# Fitting a nanobody to a molybdopterin synthase subunit

How do you grip a surface where greasy side chains lie among polar and charged ones? Burying the first kind can be rewarding, but the others need partners to replace the water they lose. That is the problem posed by the molybdopterin synthase sulfur carrier subunit from Steinernema.

Target, possibly one domain of the protein: MAAERIEVTVLLFGKAKELAGSDQATVTLDSVISYSDLKKTIFESIEGLAPIKSSCMLAVEQNYLTHDDLEIHLRPTSELAVIPPLSGG

Starting nanobody: EVQLVESGGGVVQPGGSLRLSCAASGSISSIIIMAWYRQAPGKQRELVALIFSNGNTESADSVKGRFTISRVNAKDTVYLQMNSLRPEDTALYYCYMGARRGPRIPEYWGQGTLVTVSS

Co-folded model of the target and the binder:
Amino acid sequence: MAAERIEVTVLLFGKAKELAGSDQATVTLDSVISYSDLKKTIFESIEGLAPIKSSCMLAVEQNYLTHDDLEIHLRPTSELAVIPPLSGG
Amino acid sequence: EVQLVESGGGVVQPGGSLRLSCAASGSISSIIIMAWYRQAPGKQRELVALIFSNGNTESADSVKGRFTISRVNAKDTVYLQMNSLRPEDTALYYCYMGARRGPRIPEYWGQGTLVTVSS
């Protein structure tokens, strides 16, 4: 059974916006996806974000995601957010 | 033009507490994210704490357990309760709000309120 490939909007805030050079980006990904694969796909698809991947968090519809989220269901209207690094040093 | 206005900064001894407030001078529709950043002299601006409009929060590791971000549901107002303050918390603290306006994600910044932690 093939998961549907969809395009979703990823909102970029703070440092993520600066590095990407855009307020948002469109990323193609599976409509059912784990947190690990979602994070990998987003940070590989949006140029400039790779250096901050480990320090950023993700949210879907304003709900933070964690490694415990093994099955995330997305629609083309879903809004993802890349939350800039919270650690200062 | 909407402005964010911070207040509550000041001078406090180590171990003390402060509560920062930030309010918009007008209405900001479709706020997604509110946050506090800080910048110490010679350092980069860093995220301190963040809250989504639905109430979910996160804080930098350096302030976890000491700082709490909160908001007032009926207003575009965000607070930062700072407890157990340390000299390294000395910085200019900026309020931040990110909103959605169609295809745009306008971001709003305050001018900052100074927090000095020293004897």

All structures and binding changes here are computed, and none has been checked by measurement. Numbering runs sequentially along each chain, without antibody conventions. Every replacement is in the binder, and each design is compared with the template, the best design so far.

## 1. I105W

Does I105W favour or disfavour binding?

Result: It is predicted to disfavour it. In CDR3, I105 packs against target L11, F13 and D23 and makes a backbone hydrogen bond to D23. With tryptophan, no reliable pose emerges, perhaps because the double ring fits poorly.

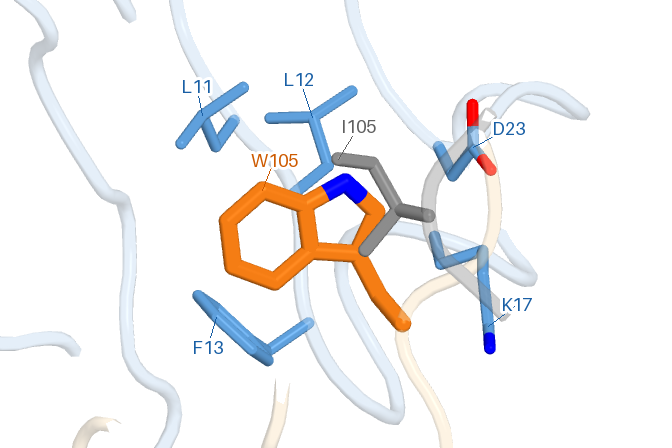
I105W beside target L11, L12, F13, K17 and D23, with the old side chain gray, the new one orange and the target blue. In every panel, a dashed line is a polar contact in that particular model; the text follows the consensus of the predictions, so the two can differ.

## 2. Y96S

What verdict would you give Y96S?

Result: Favourable; predicted binding rises greatly, making this the template. The CDR3 tyrosine only grazes target F13 and G14, serine makes no lasting contact, and binder E107 stops packing against target K17. These contacts do not explain the gain.

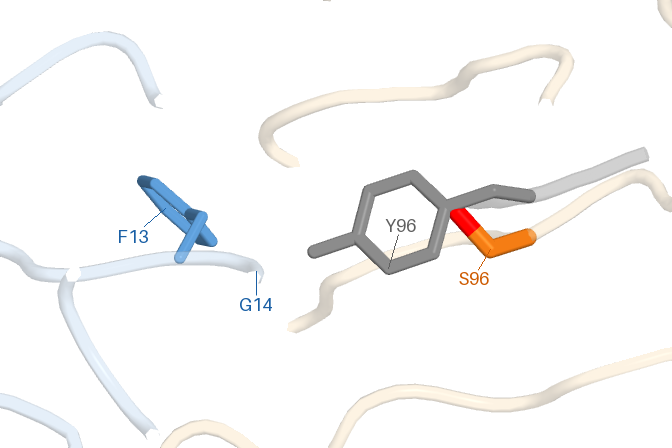
Y96S with target F13 and G14.

## 3. G98V

How would G98V change the interaction?

Result: It is expected to strengthen it, and the template gains V98. Glycine in CDR3 hardly reaches target F13, whereas valine offers the ring a nonpolar surface. Binder I105 and E107 relinquish F13, and I105 also trades a backbone hydrogen bond to target K17 for packing against Q24.

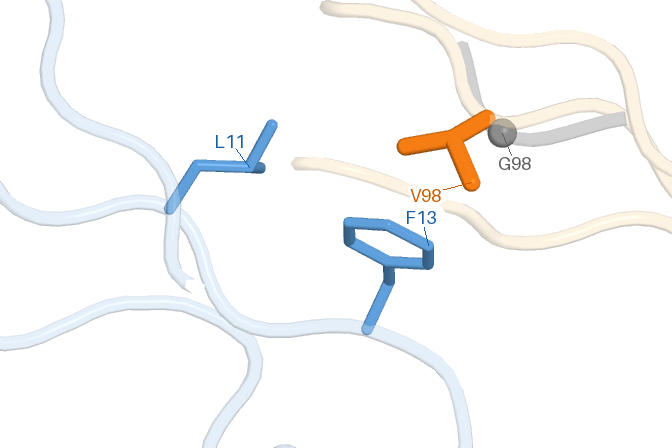
G98V with target L11 and F13.

## 4. I32N

Is the I32N variant a weaker or stronger partner?

Result: Much weaker, the prediction says. I32 in CDR1 rests against target L11, and asparagine leaves no dependable pose. A polar amide probably makes a poor neighbour for leucine.

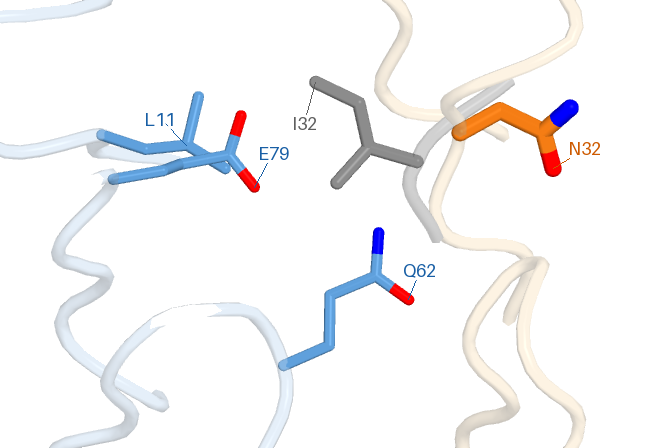
I32N laid onto the template's pose, with target L11, Q62 and E79.

## 5. S53G

Your call on S53G: keep, cut or indifferent?

Result: Cut; predicted binding worsens. S53 in CDR2 hydrogen-bonds to target Q62 through both backbone and side chain. Glycine retains only the backbone bond, suggesting that the hydroxyl matters.

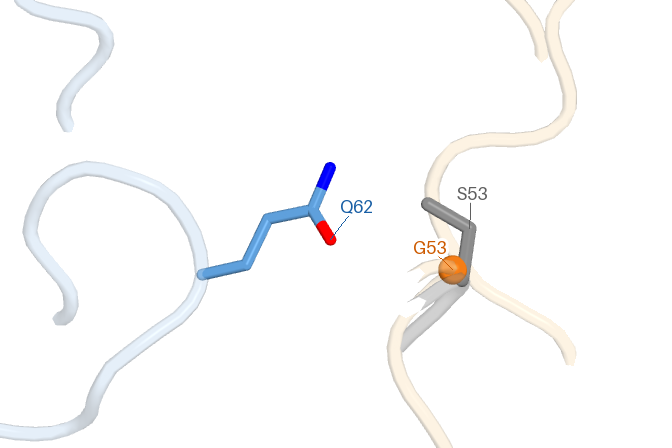
S53G with target Q62.

## 6. T57Y

Can you tell how binding shifts, if at all, with T57Y?

Result: Predicted binding hardly shifts, so the template stands. Both residues at this CDR2 position merely brush target Y64; the added ring finds no new packing.

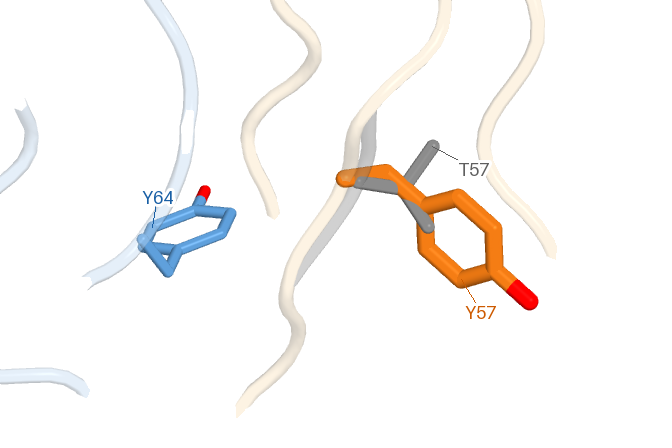
T57Y with target Y64.

## 7. S53N+E107K

Does S53N+E107K help or hinder binding?

Result: It is predicted to hinder it severely, leaving no trustworthy pose. E107 in CDR3 forms a salt bridge with target K17 and a hydrogen bond to the G14 backbone. Lysine would set positive against positive, but asparagine may also disturb the bonds to target Q62, so the blame cannot be assigned.

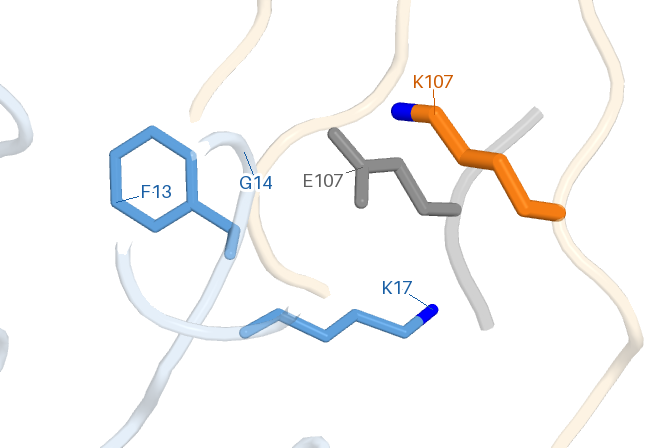
E107K laid onto the template's pose, with target F13, G14 and K17.

## 8. I33H+S53E+P103Y

What is your verdict on I33H+S53E+P103Y?

Result: Unfavourable; predicted binding falls sharply, and the pose is uncertain. In the template, CDR1's I33 meets target F13, S53 bonds to target Q62, and CDR3's P103 makes a backbone hydrogen bond to target Q24. Added polarity, charge or bulk could each be responsible.

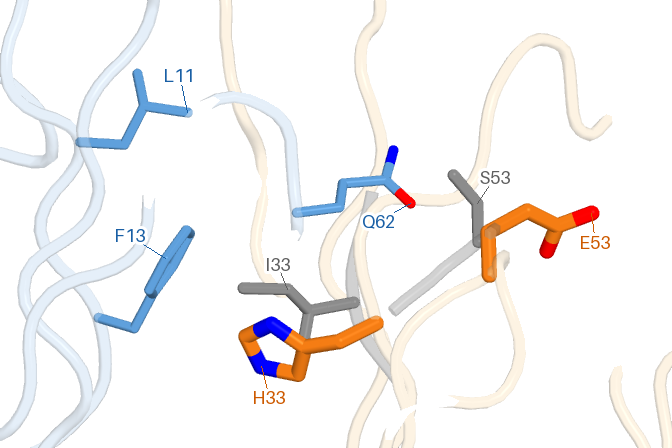
I33H and S53E with target L11, F13 and Q62.

## 9. I105V

What would I105V do to the interaction?

Result: It likely would not change it, by prediction, and I105 stays. The shorter valine loses target Q24 but preserves packing against L11 and D23 and the backbone bond to D23, which apparently suffices.

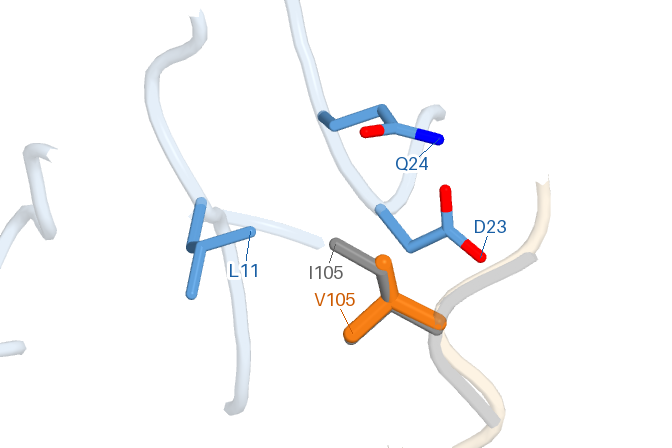
I105V with target L11, D23 and Q24.

## 10. T57S+R100E

Does T57S+R100E make a weaker or stronger partner?

Result: Weaker, it appears from the model. R100 in CDR3 forms a salt bridge with target E79, and glutamate puts two negative charges together instead. Position 57 still only skims target Y64, so repulsion is the likelier cause, though it is not tested alone.

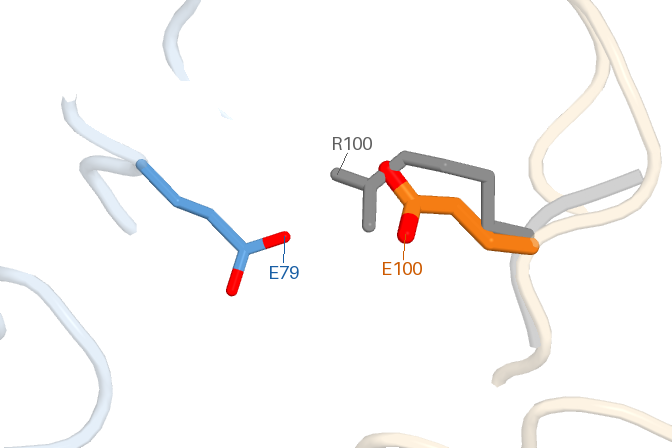
R100E with target E79.

## 11. S53T

Keep, cut or indifferent for S53T?

Result: Indifferent; predicted binding is flat, and serine remains. Threonine loses the backbone bond to target Q62 but keeps the side-chain one. Compared with glycine, this again points to the hydroxyl.

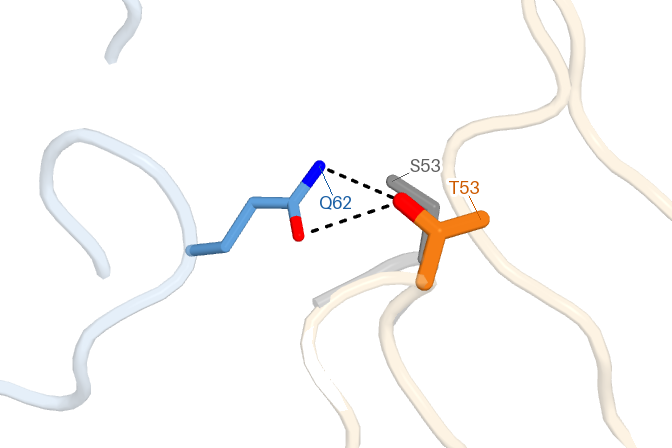
S53T with target Q62.

## 12. N54S+I105L

Which way, if any, does binding shift with N54S+I105L?

Result: Steeply downward in the prediction, with no convincing pose. N54 in CDR2 lies against target Q62 and makes two hydrogen bonds with it, while I105 covers target L11, D23 and Q24. Serine's shorter reach, leucine's different branching, or both may spoil the fit.

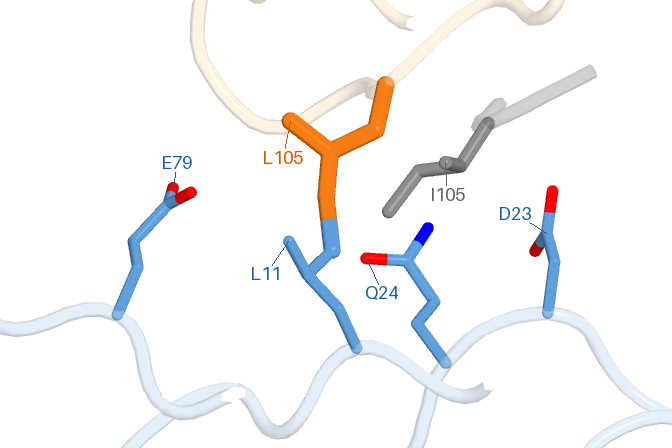
I105L with target L11, D23, Q24 and E79.

## 13. F52W+T57P

Is binding favoured or disfavoured by F52W+T57P?

Result: Favoured, in the prediction, and both enter the template. F52 in CDR2 packs against target A59, Q62, Y64 and I83. Tryptophan adds L11, A81 and a hydrogen bond to Y64. Proline scarcely meets target Y64 but might stiffen the loop, so neither replacement earns sole credit.

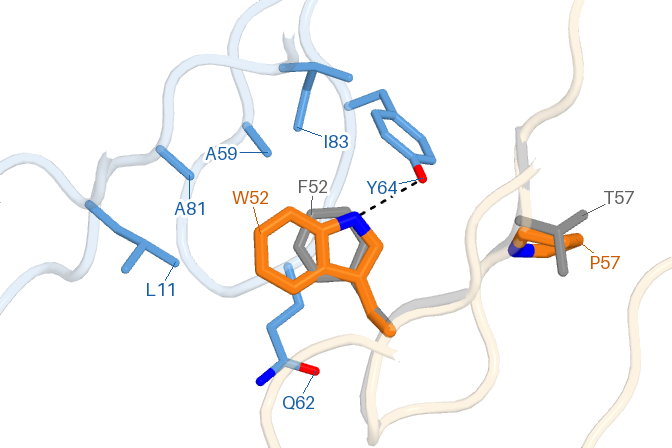
F52W and T57P with target L11, A59, Q62, Y64, A81 and I83.

## 14. W52F+I105F+E107D

How would you judge W52F+I105F+E107D?

Result: Favourable; computed binding goes up, and all three join the template. F52 gives up target L11 and the hydrogen bond to Y64. F105 keeps isoleucine's contacts and reaches target T9 and E79 too. D107 retains the salt bridge with target K17 but loses the bond to G14.

Elsewhere, binder L50 gains target I83, binder N56 gains packing and a backbone bond with target Y64, and binder P103 releases target Q24. Broader packing plausibly helps, but the gain belongs to the combination.

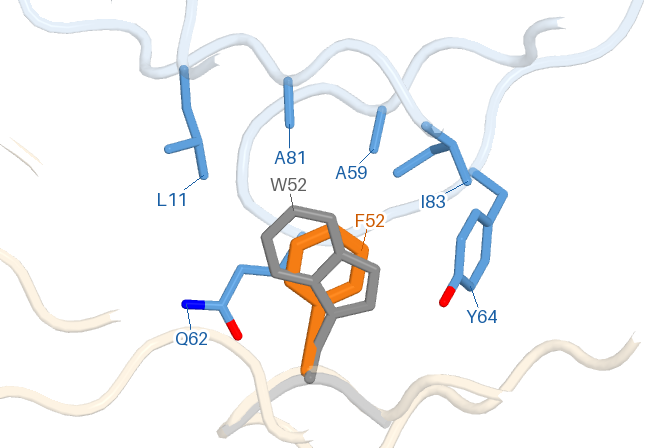
W52F with target L11, A59, Q62, Y64, A81 and I83.

## 15. V98G

How would V98G alter the interaction?

Result: It is expected to weaken it greatly, so valine stays. Glycine loses hold of target F13. Binder L50, R104 and F105 also lose packing against target I83, D23 and T9, respectively, although P103 recovers its backbone bond. Together with design 3, this suggests that valine both covers F13 and steadies the wider interface.

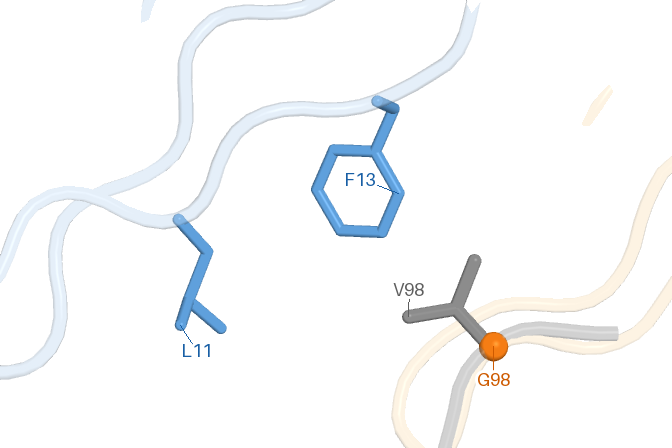
V98G with target L11 and F13.

## 16. I32Y+I33L+E58Q

Is the I32Y+I33L+E58Q variant a weaker or stronger partner?

Result: Weaker, as modelled, and its pose changes. I32 only grazes this template's target, whereas Y32 packs against target L11, F13 and Q62. However, position 33 loses target F13, and position 58 in CDR2 loses target M57 and L86, retaining only Y64. The new contacts apparently fail to compensate.

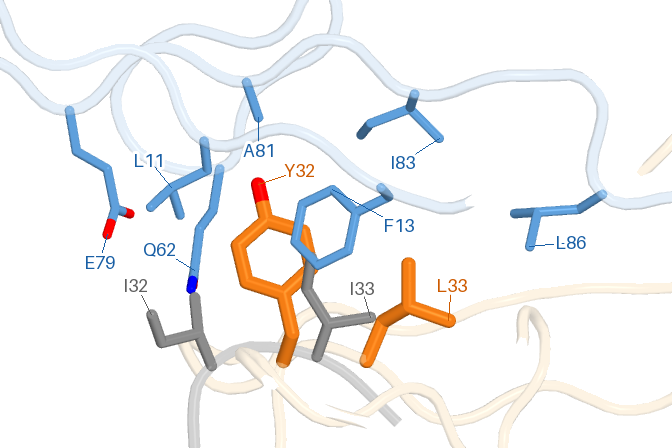
I32Y and I33L with target L11, F13, Q62, E79, A81, I83 and L86.

## 17. F52I

What is your call on F52I: keep, cut or indifferent?

Result: Cut; predicted binding worsens greatly. Isoleucine retains target Q62 and Y64 but loses A59, A81 and I83. Binder S53 and N54 shed three hydrogen bonds to target Q62, despite new contacts elsewhere, including one between N54 and the target E61 backbone. A broad ring seems to fill this patch and position the loop.

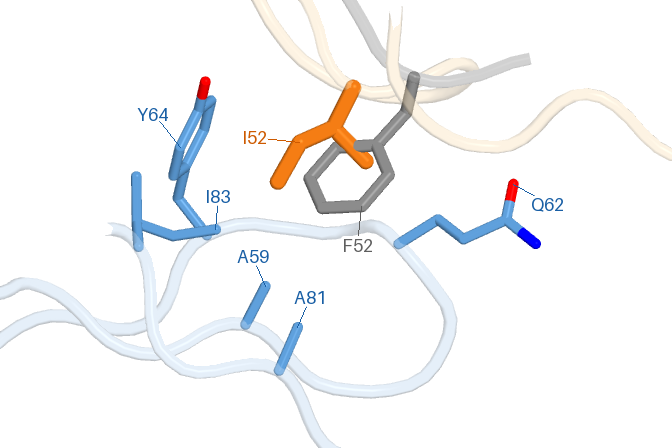
F52I with target A59, Q62, Y64, A81 and I83.

## What this target wants

Design 14 is the best overall, carrying T57P+Y96S+G98V+I105F+E107D. It has a confidently modelled interface and is predicted to bind far better than the start.

Final nanobody: EVQLVESGGGVVQPGGSLRLSCAASGSISSIIIMAWYRQAPGKQRELVALIFSNGNPESADSVKGRFTISRVNAKDTVYLQMNSLRPEDTALYYCSMVARRGPRFPDYWGQGTLVTVSS

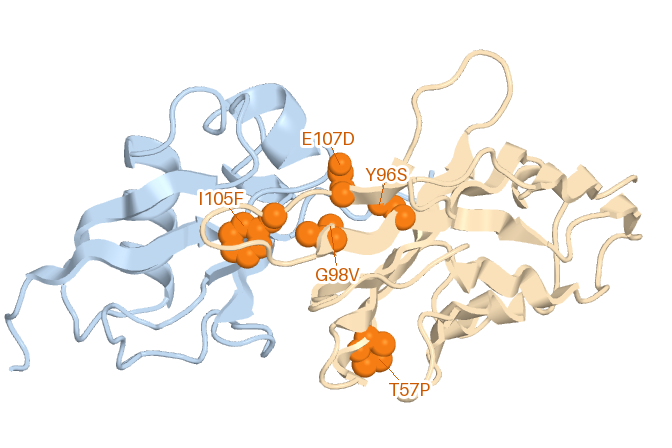
The final complex, with the target pale blue, the binder pale orange and side chains that differ from the start as orange spheres.

The predictions favour an aromatic ring at binder position 52, over target A59, Y64, A81 and I83, and valine at 98 against target F13. Position 105 needs a suitably shaped nonpolar group near target L11: isoleucine and valine perform alike, and phenylalanine belongs to the best combination. Serine is strongly preferred to tyrosine at 96, for reasons the contacts leave open.

Around this packing, the predictions favour a hydroxyl at 53 and asparagine at 54 for target Q62, a positive charge at 100 for target E79, and a negative one at 107 for target K17. The best design also retains I32, I33 and E58, while position 57 appears tolerant. Apart from 32, 53 and 57, the evidence for these positions comes from combined replacements.

The models argue against asparagine at 32, isoleucine at 52, glycine at 53 or 98, tryptophan at 105 and, less directly, reversing either charge at 100 or 107.